Student: Which surface of the target does this nanobody cover? The target is a CoA-binding protein from a Tissierellia bacterium.

Target sequence: MKELIEKALEKKKWAVVGASGNAERFGYKILKHLDRLGYEVYPVNPNYDQISTHKCYPTVGDIPGGVDVVNVVVNPKLSKAMLEEGDFSELSALWFQPGSFNDETIELAKQKNPNVIHGHCVLVEAPPNY

Starting nanobody: QVQLVESGGGLVQAGGSLRLSCAASGFTISEEIMYWYRQAPGKEREWVAAIADDGASIRYADSVKGRFTISRDNAKNTVYLQMNSLKPEDTAVYYCNVDKFSEDGPTKNYWGQGTQVTVSA

Tutor: It covers the target's loop and helix from Gly21 to Arg36, and its C-terminal stretch from Cys121 to Tyr130. Numbering is sequential along each chain, not by an antibody scheme. Every structure and effect on binding here is predicted by a model rather than measured.

Student: The first candidate has leucine in place of Tyr35 in CDR1. The tyrosine hydrogen-bonds to the backbone of target Leu123 and rests against Pro127 and Pro128. What happens?

Tutor: The calculation strongly disfavors it, and the starting design stays. No reliable binding pose emerges, so I can only infer that the ring and hydroxyl are missed.

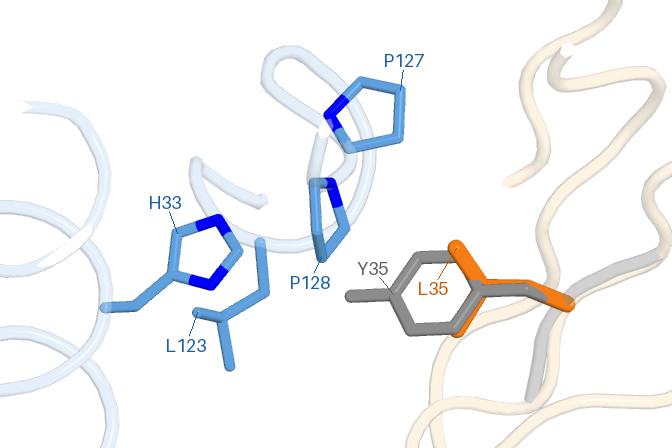
Leucine (orange) in place of binder Tyr35 (gray), laid onto the earlier pose, with target His33, Leu123, Pro127 and Pro128 in blue. Here and below, any dashes link polar atoms that lie close in one sampled model; a bond that most other predictions lack is treated as absent in the text.

Student: And methionine in place of that same Tyr35?

Tutor: It is computed to be unfavorable and is dropped. The pose is again uncertain. Methionine is longer than leucine, but it too lacks a flat face for the prolines and a hydroxyl for the backbone, which may explain the loss.

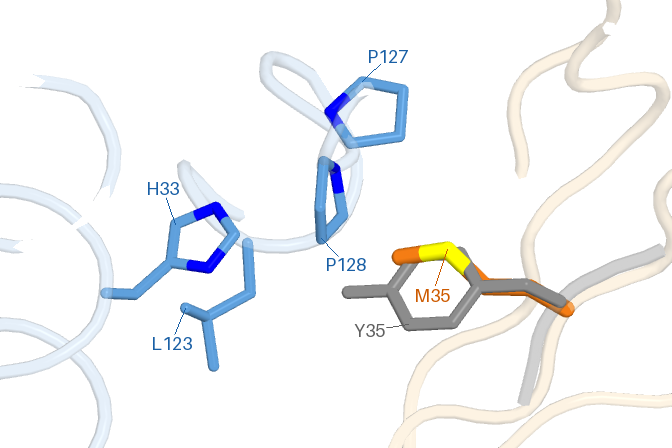
Methionine in place of binder Tyr35, with target His33, Leu123, Pro127 and Pro128.

Student: What about tyrosine in place of Ile33, a CDR1 residue touching target Phe26 and Leu123?

Tutor: That is strongly disfavored, so isoleucine stays. The model cannot place this candidate with confidence. Perhaps tyrosine is too bulky for that hydrophobic spot.

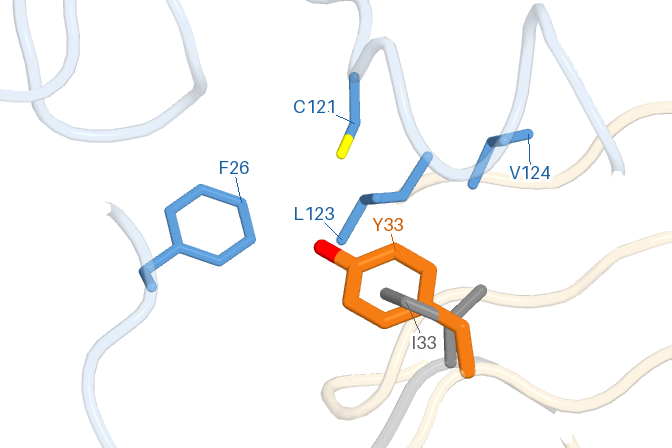
Tyrosine in place of binder Ile33, with target Phe26, Cys121, Leu123 and Val124.

Student: In CDR3, the backbone of Ser102 hydrogen-bonds to target Tyr28. How does tyrosine fare in its place?

Tutor: It is computed to be highly favorable and becomes the running best. The backbone bond persists and no new contact appears, so the contacts do not explain the gain.

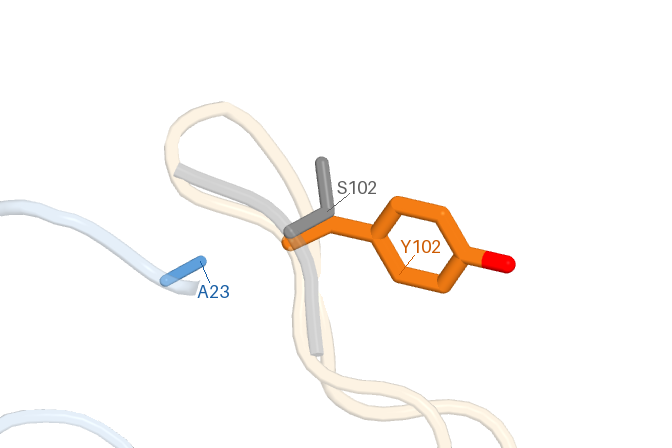
Tyrosine in place of binder Ser102, with target Ala23.

Student: Now take tyrosine in place of Ile51 in CDR2, with threonine in place of Glu103 in CDR3. The isoleucine grazes target Val124, while the glutamate lies against target Asn22 and Ala23 and bonds to the latter's backbone.

Tutor: The pair is strongly disfavored and set aside. Tyr51 still only grazes the target, and Thr103 keeps the hydrogen bond but loses the packing. Target Lys29 trades its salt bridge from binder Glu32 to Asp53. Binder Ile33 leaves target Phe26, and binder Ser57 loses its bond to target Cys121. The interface seems to shift, but neither swap can be blamed alone.

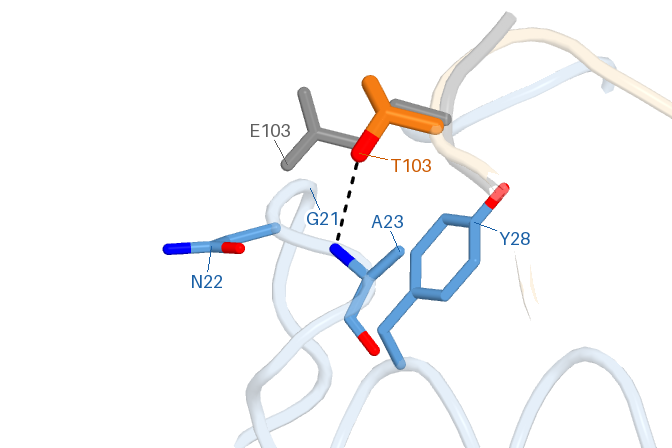
Threonine in place of binder Glu103, with target Gly21, Asn22, Ala23 and Tyr28.

Student: What of glycine in place of Glu31 in CDR1, whose backbone bonds to target Lys29?

Tutor: The calculation favors it, and it joins Tyr102 in the running best. The bond survives, since it needs no side chain. In the starting design the glutamate sits near target Glu24, so relief of charge repulsion is a possible reason.

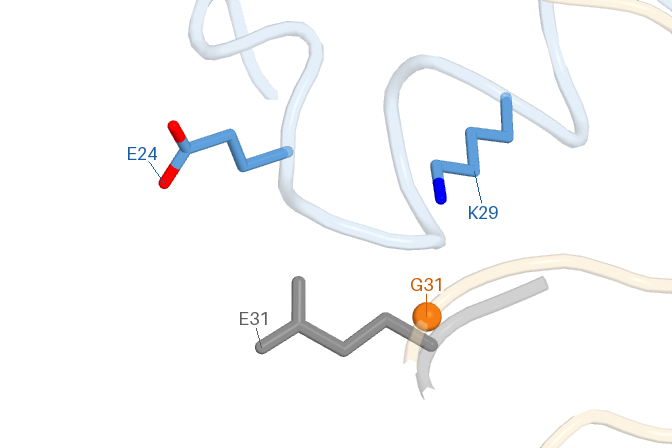
Glycine in place of binder Glu31, with target Glu24 and Lys29.

Student: And phenylalanine in place of Ile33, against target Phe26 and Leu123?

Tutor: This is computed to be unfavorable and is not kept. The ring holds those contacts and also reaches target Cys121 and Val124, while binder Asp99 meets target Pro128. However, binder Glu32 loses its salt bridge to target Lys29, and binder Tyr37 and Asp99 lose contacts with target Tyr130. The extra bulk may unseat other parts of the interface.

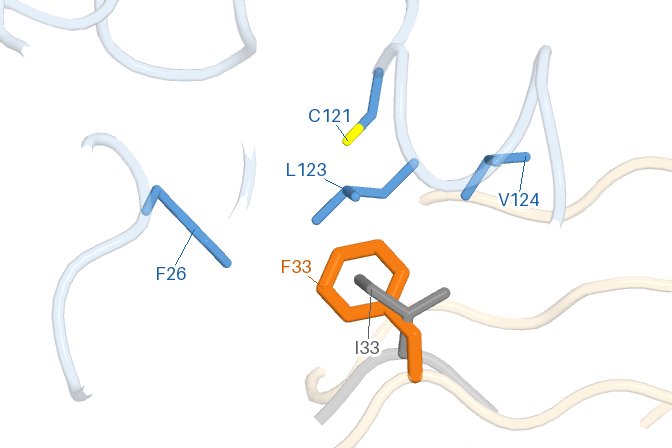
Phenylalanine in place of binder Ile33, with target Phe26, Cys121, Leu123 and Val124.

Student: Asp53 in CDR2 also leans on target Phe26. What does tyrosine do in its place?

Tutor: The calculation disfavors it, so aspartate stays. Tyrosine still meets Phe26, and it touches target Pro98 and bonds to its backbone. Binder Ala52, Asp54 and Phe101 gain contacts too, but binder Asp62 loses a salt bridge to target Lys2. That loss may contribute, though the contacts give no clear explanation.

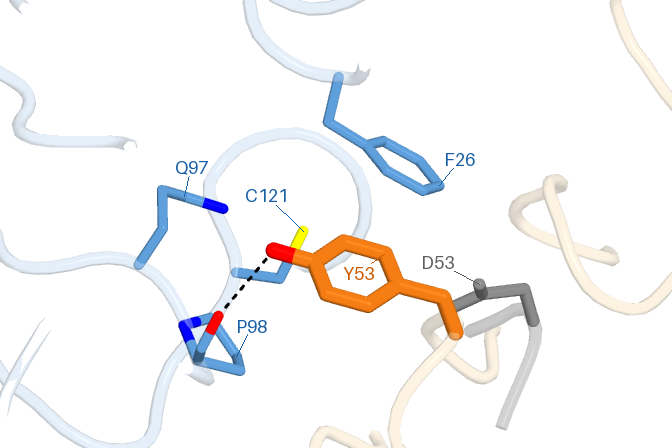
Tyrosine in place of binder Asp53, with target Phe26, Gln97, Pro98 and Cys121.

Student: How about valine in place of Ile33, at the patch formed by target Phe26 and Leu123?

Tutor: Valine is favored by the calculation and enters the running best. It reaches the same residues with one carbon fewer. Given the results for both aromatic swaps, I infer that space here is tight.

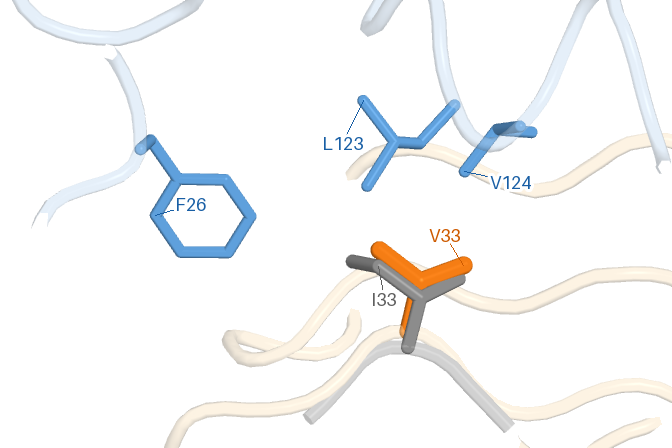
Valine in place of binder Ile33, with target Phe26, Leu123 and Val124.

Student: Phe101 in CDR3 lies along the target helix, on Tyr28, Lys29, Lys32 and His33. What about tyrosine in its place?

Tutor: It is computed to be about neutral, and phenylalanine is retained. The contacts are the same, suggesting that the ring does the work and the hydroxyl adds little.

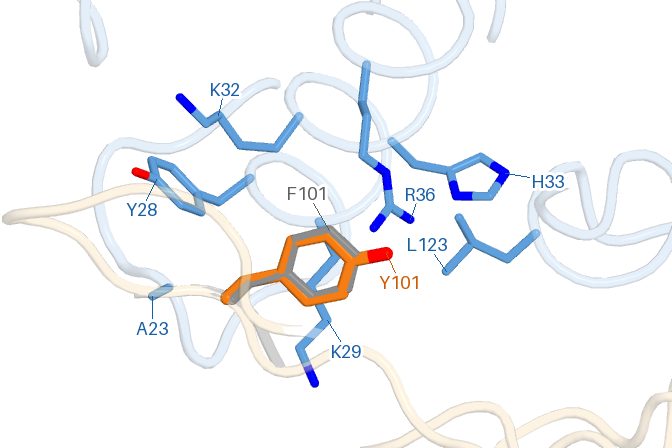
Tyrosine in place of binder Phe101, with target Ala23, Tyr28, Lys29, Lys32, His33, Arg36 and Leu123.

Student: Suppose tryptophan goes in place of both Phe101, on that helix, and Gly31, with its backbone bond to target Lys29.

Tutor: Together they are disfavored, and neither is kept. Trp31 retains the bond, and Trp101 adds target Arg36 to the helix contacts. Yet binder Val33 parts from target Phe26, binder Tyr102 loses its bond to target Tyr28, and binder Glu103 leaves target Asn22. Either large ring could be displacing the loops.

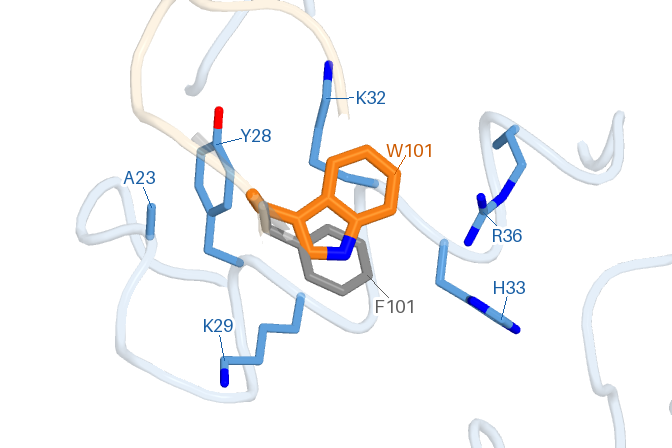
Tryptophan in place of binder Phe101, with target Ala23, Tyr28, Lys29, Lys32, His33 and Arg36.

Student: What about isoleucine in place of the helix-facing Phe101, plus serine in place of Asn97, a CDR3 residue that just brushes target Tyr130?

Tutor: That candidate is computed to be very unfavorable, leaving the running best unchanged. Ser97 remains marginal, and Ile101 no longer reaches target His33. Binder Val33, Tyr102 and Glu103 suffer the same losses as with the tryptophans, although binder Asp99 gains target Pro128. Losing the flat ring is a plausible cause, but the serine's share is unknown.

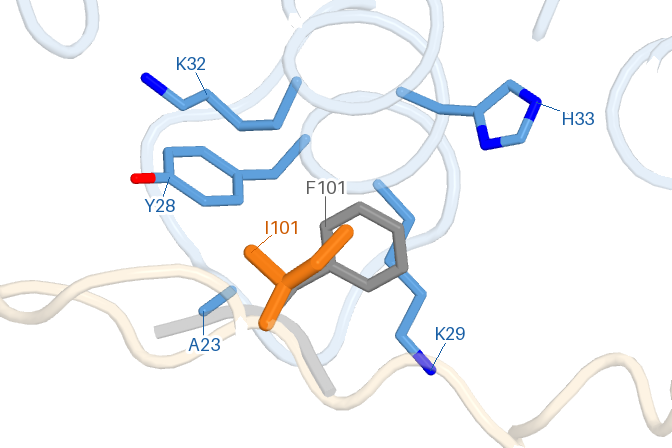
Isoleucine in place of binder Phe101, with target Ala23, Tyr28, Lys29, Lys32 and His33.

Student: Another candidate has glutamate in place of Tyr35 and glycine in place of Ser57 in CDR2. The tyrosine engages target Leu123, Pro127 and Pro128, and the serine bonds to the backbone of target Cys121.

Tutor: The calculation disfavors it heavily, and it is discarded. There is no dependable pose to inspect. A charge beside the prolines and the removal of both hydroxyls could each be costly.

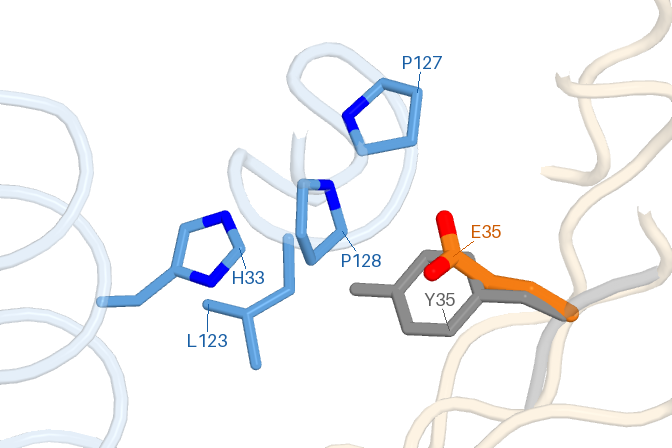
Glutamate in place of binder Tyr35, laid onto the earlier pose, with target His33, Leu123, Pro127 and Pro128.

Student: In CDR3, what about valine in place of Asp99 and isoleucine in place of Thr107? The aspartate forms a salt bridge with target Arg36 and a hydrogen bond with Tyr130, and the threonine skims target Lys32 and Arg36.

Tutor: The pair is computed to be favorable, and both join the running best. Val99 gives up those polar links and sits against target Pro128, while Ile107 lies along target Lys32 and Arg36. Binder Asn97 now touches and bonds to target Tyr130, and binder Asn109 bonds to Arg36, though binder Val33 loses target Phe26. The gain may come from adding nonpolar contact while neighbors take over the hydrogen bonding. Neither swap is tested alone.

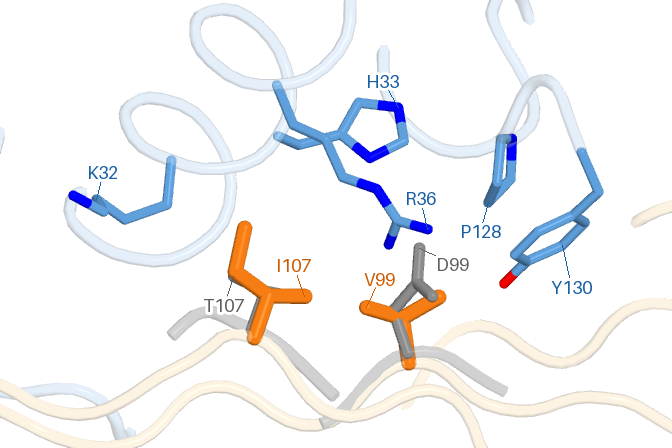
Valine in place of binder Asp99 and isoleucine in place of Thr107, with target Lys32, His33, Arg36, Pro128 and Tyr130.

Student: And glutamate in place of Asn109 in CDR3, which bonds to target Arg36 and Tyr130 and rests on the latter?

Tutor: It is disfavored by the calculation, so asparagine stays. Glutamate contacts Arg36 and forms a salt bridge with it, and binder Val33 regains target Phe26. But target Tyr130 loses its contacts with binder positions 37, 97 and 109. The salt bridge apparently cannot repay that loss.

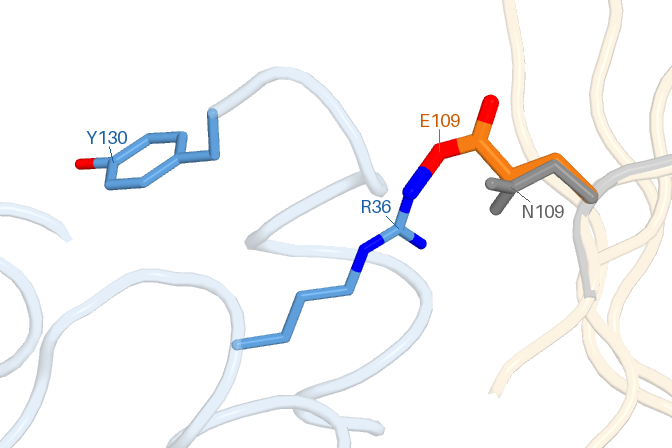
Glutamate in place of binder Asn109, with target Arg36 and Tyr130.

Student: Which design is best overall?

Tutor: The one carrying Gly31, Val33, Val99, Tyr102 and Ile107. The calculation strongly favors it over the start, and its interface is predicted with confidence.

Final nanobody: QVQLVESGGGLVQAGGSLRLSCAASGFTISGEVMYWYRQAPGKEREWVAAIADDGASIRYADSVKGRFTISRDNAKNTVYLQMNSLKPEDTAVYYCNVVKFYEDGPIKNYWGQGTQVTVSA

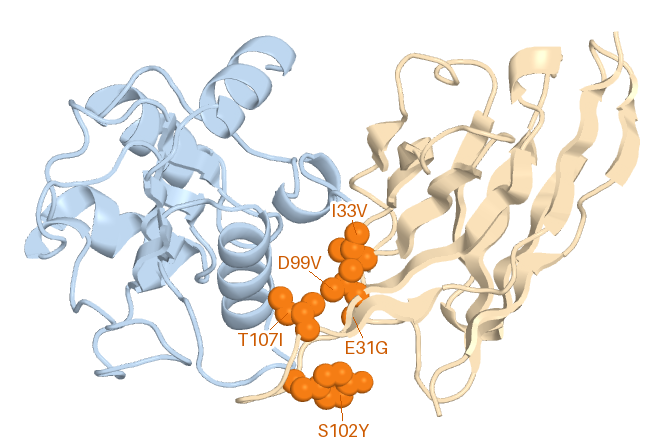
The whole final complex, with the target pale blue, the binder pale orange and side chains that differ from the start as orange spheres.

Student: So what does this target want from a binder?

Tutor: The predictions favor aromatic anchors: binder Tyr35 against the target's C-terminal prolines, and phenylalanine or tyrosine at 101 along its helix. Tyrosine at binder position 102 brings a large, unexplained gain. In CDR1 they favor compact valine at 33 and glycine over glutamate at 31. In CDR3 they favor nonpolar Val99 and Ile107 as a pair, with Asn97 and Asn109 bonding to target Tyr130 and framework Tyr37 and Trp111 resting against it.

They argue against replacing binder Tyr35, putting aromatic rings at 33 or tyrosine at 53, and placing glutamate at 109. Several disfavored candidates gain contacts locally while losing others, so a swap is best judged across the whole modelled interface.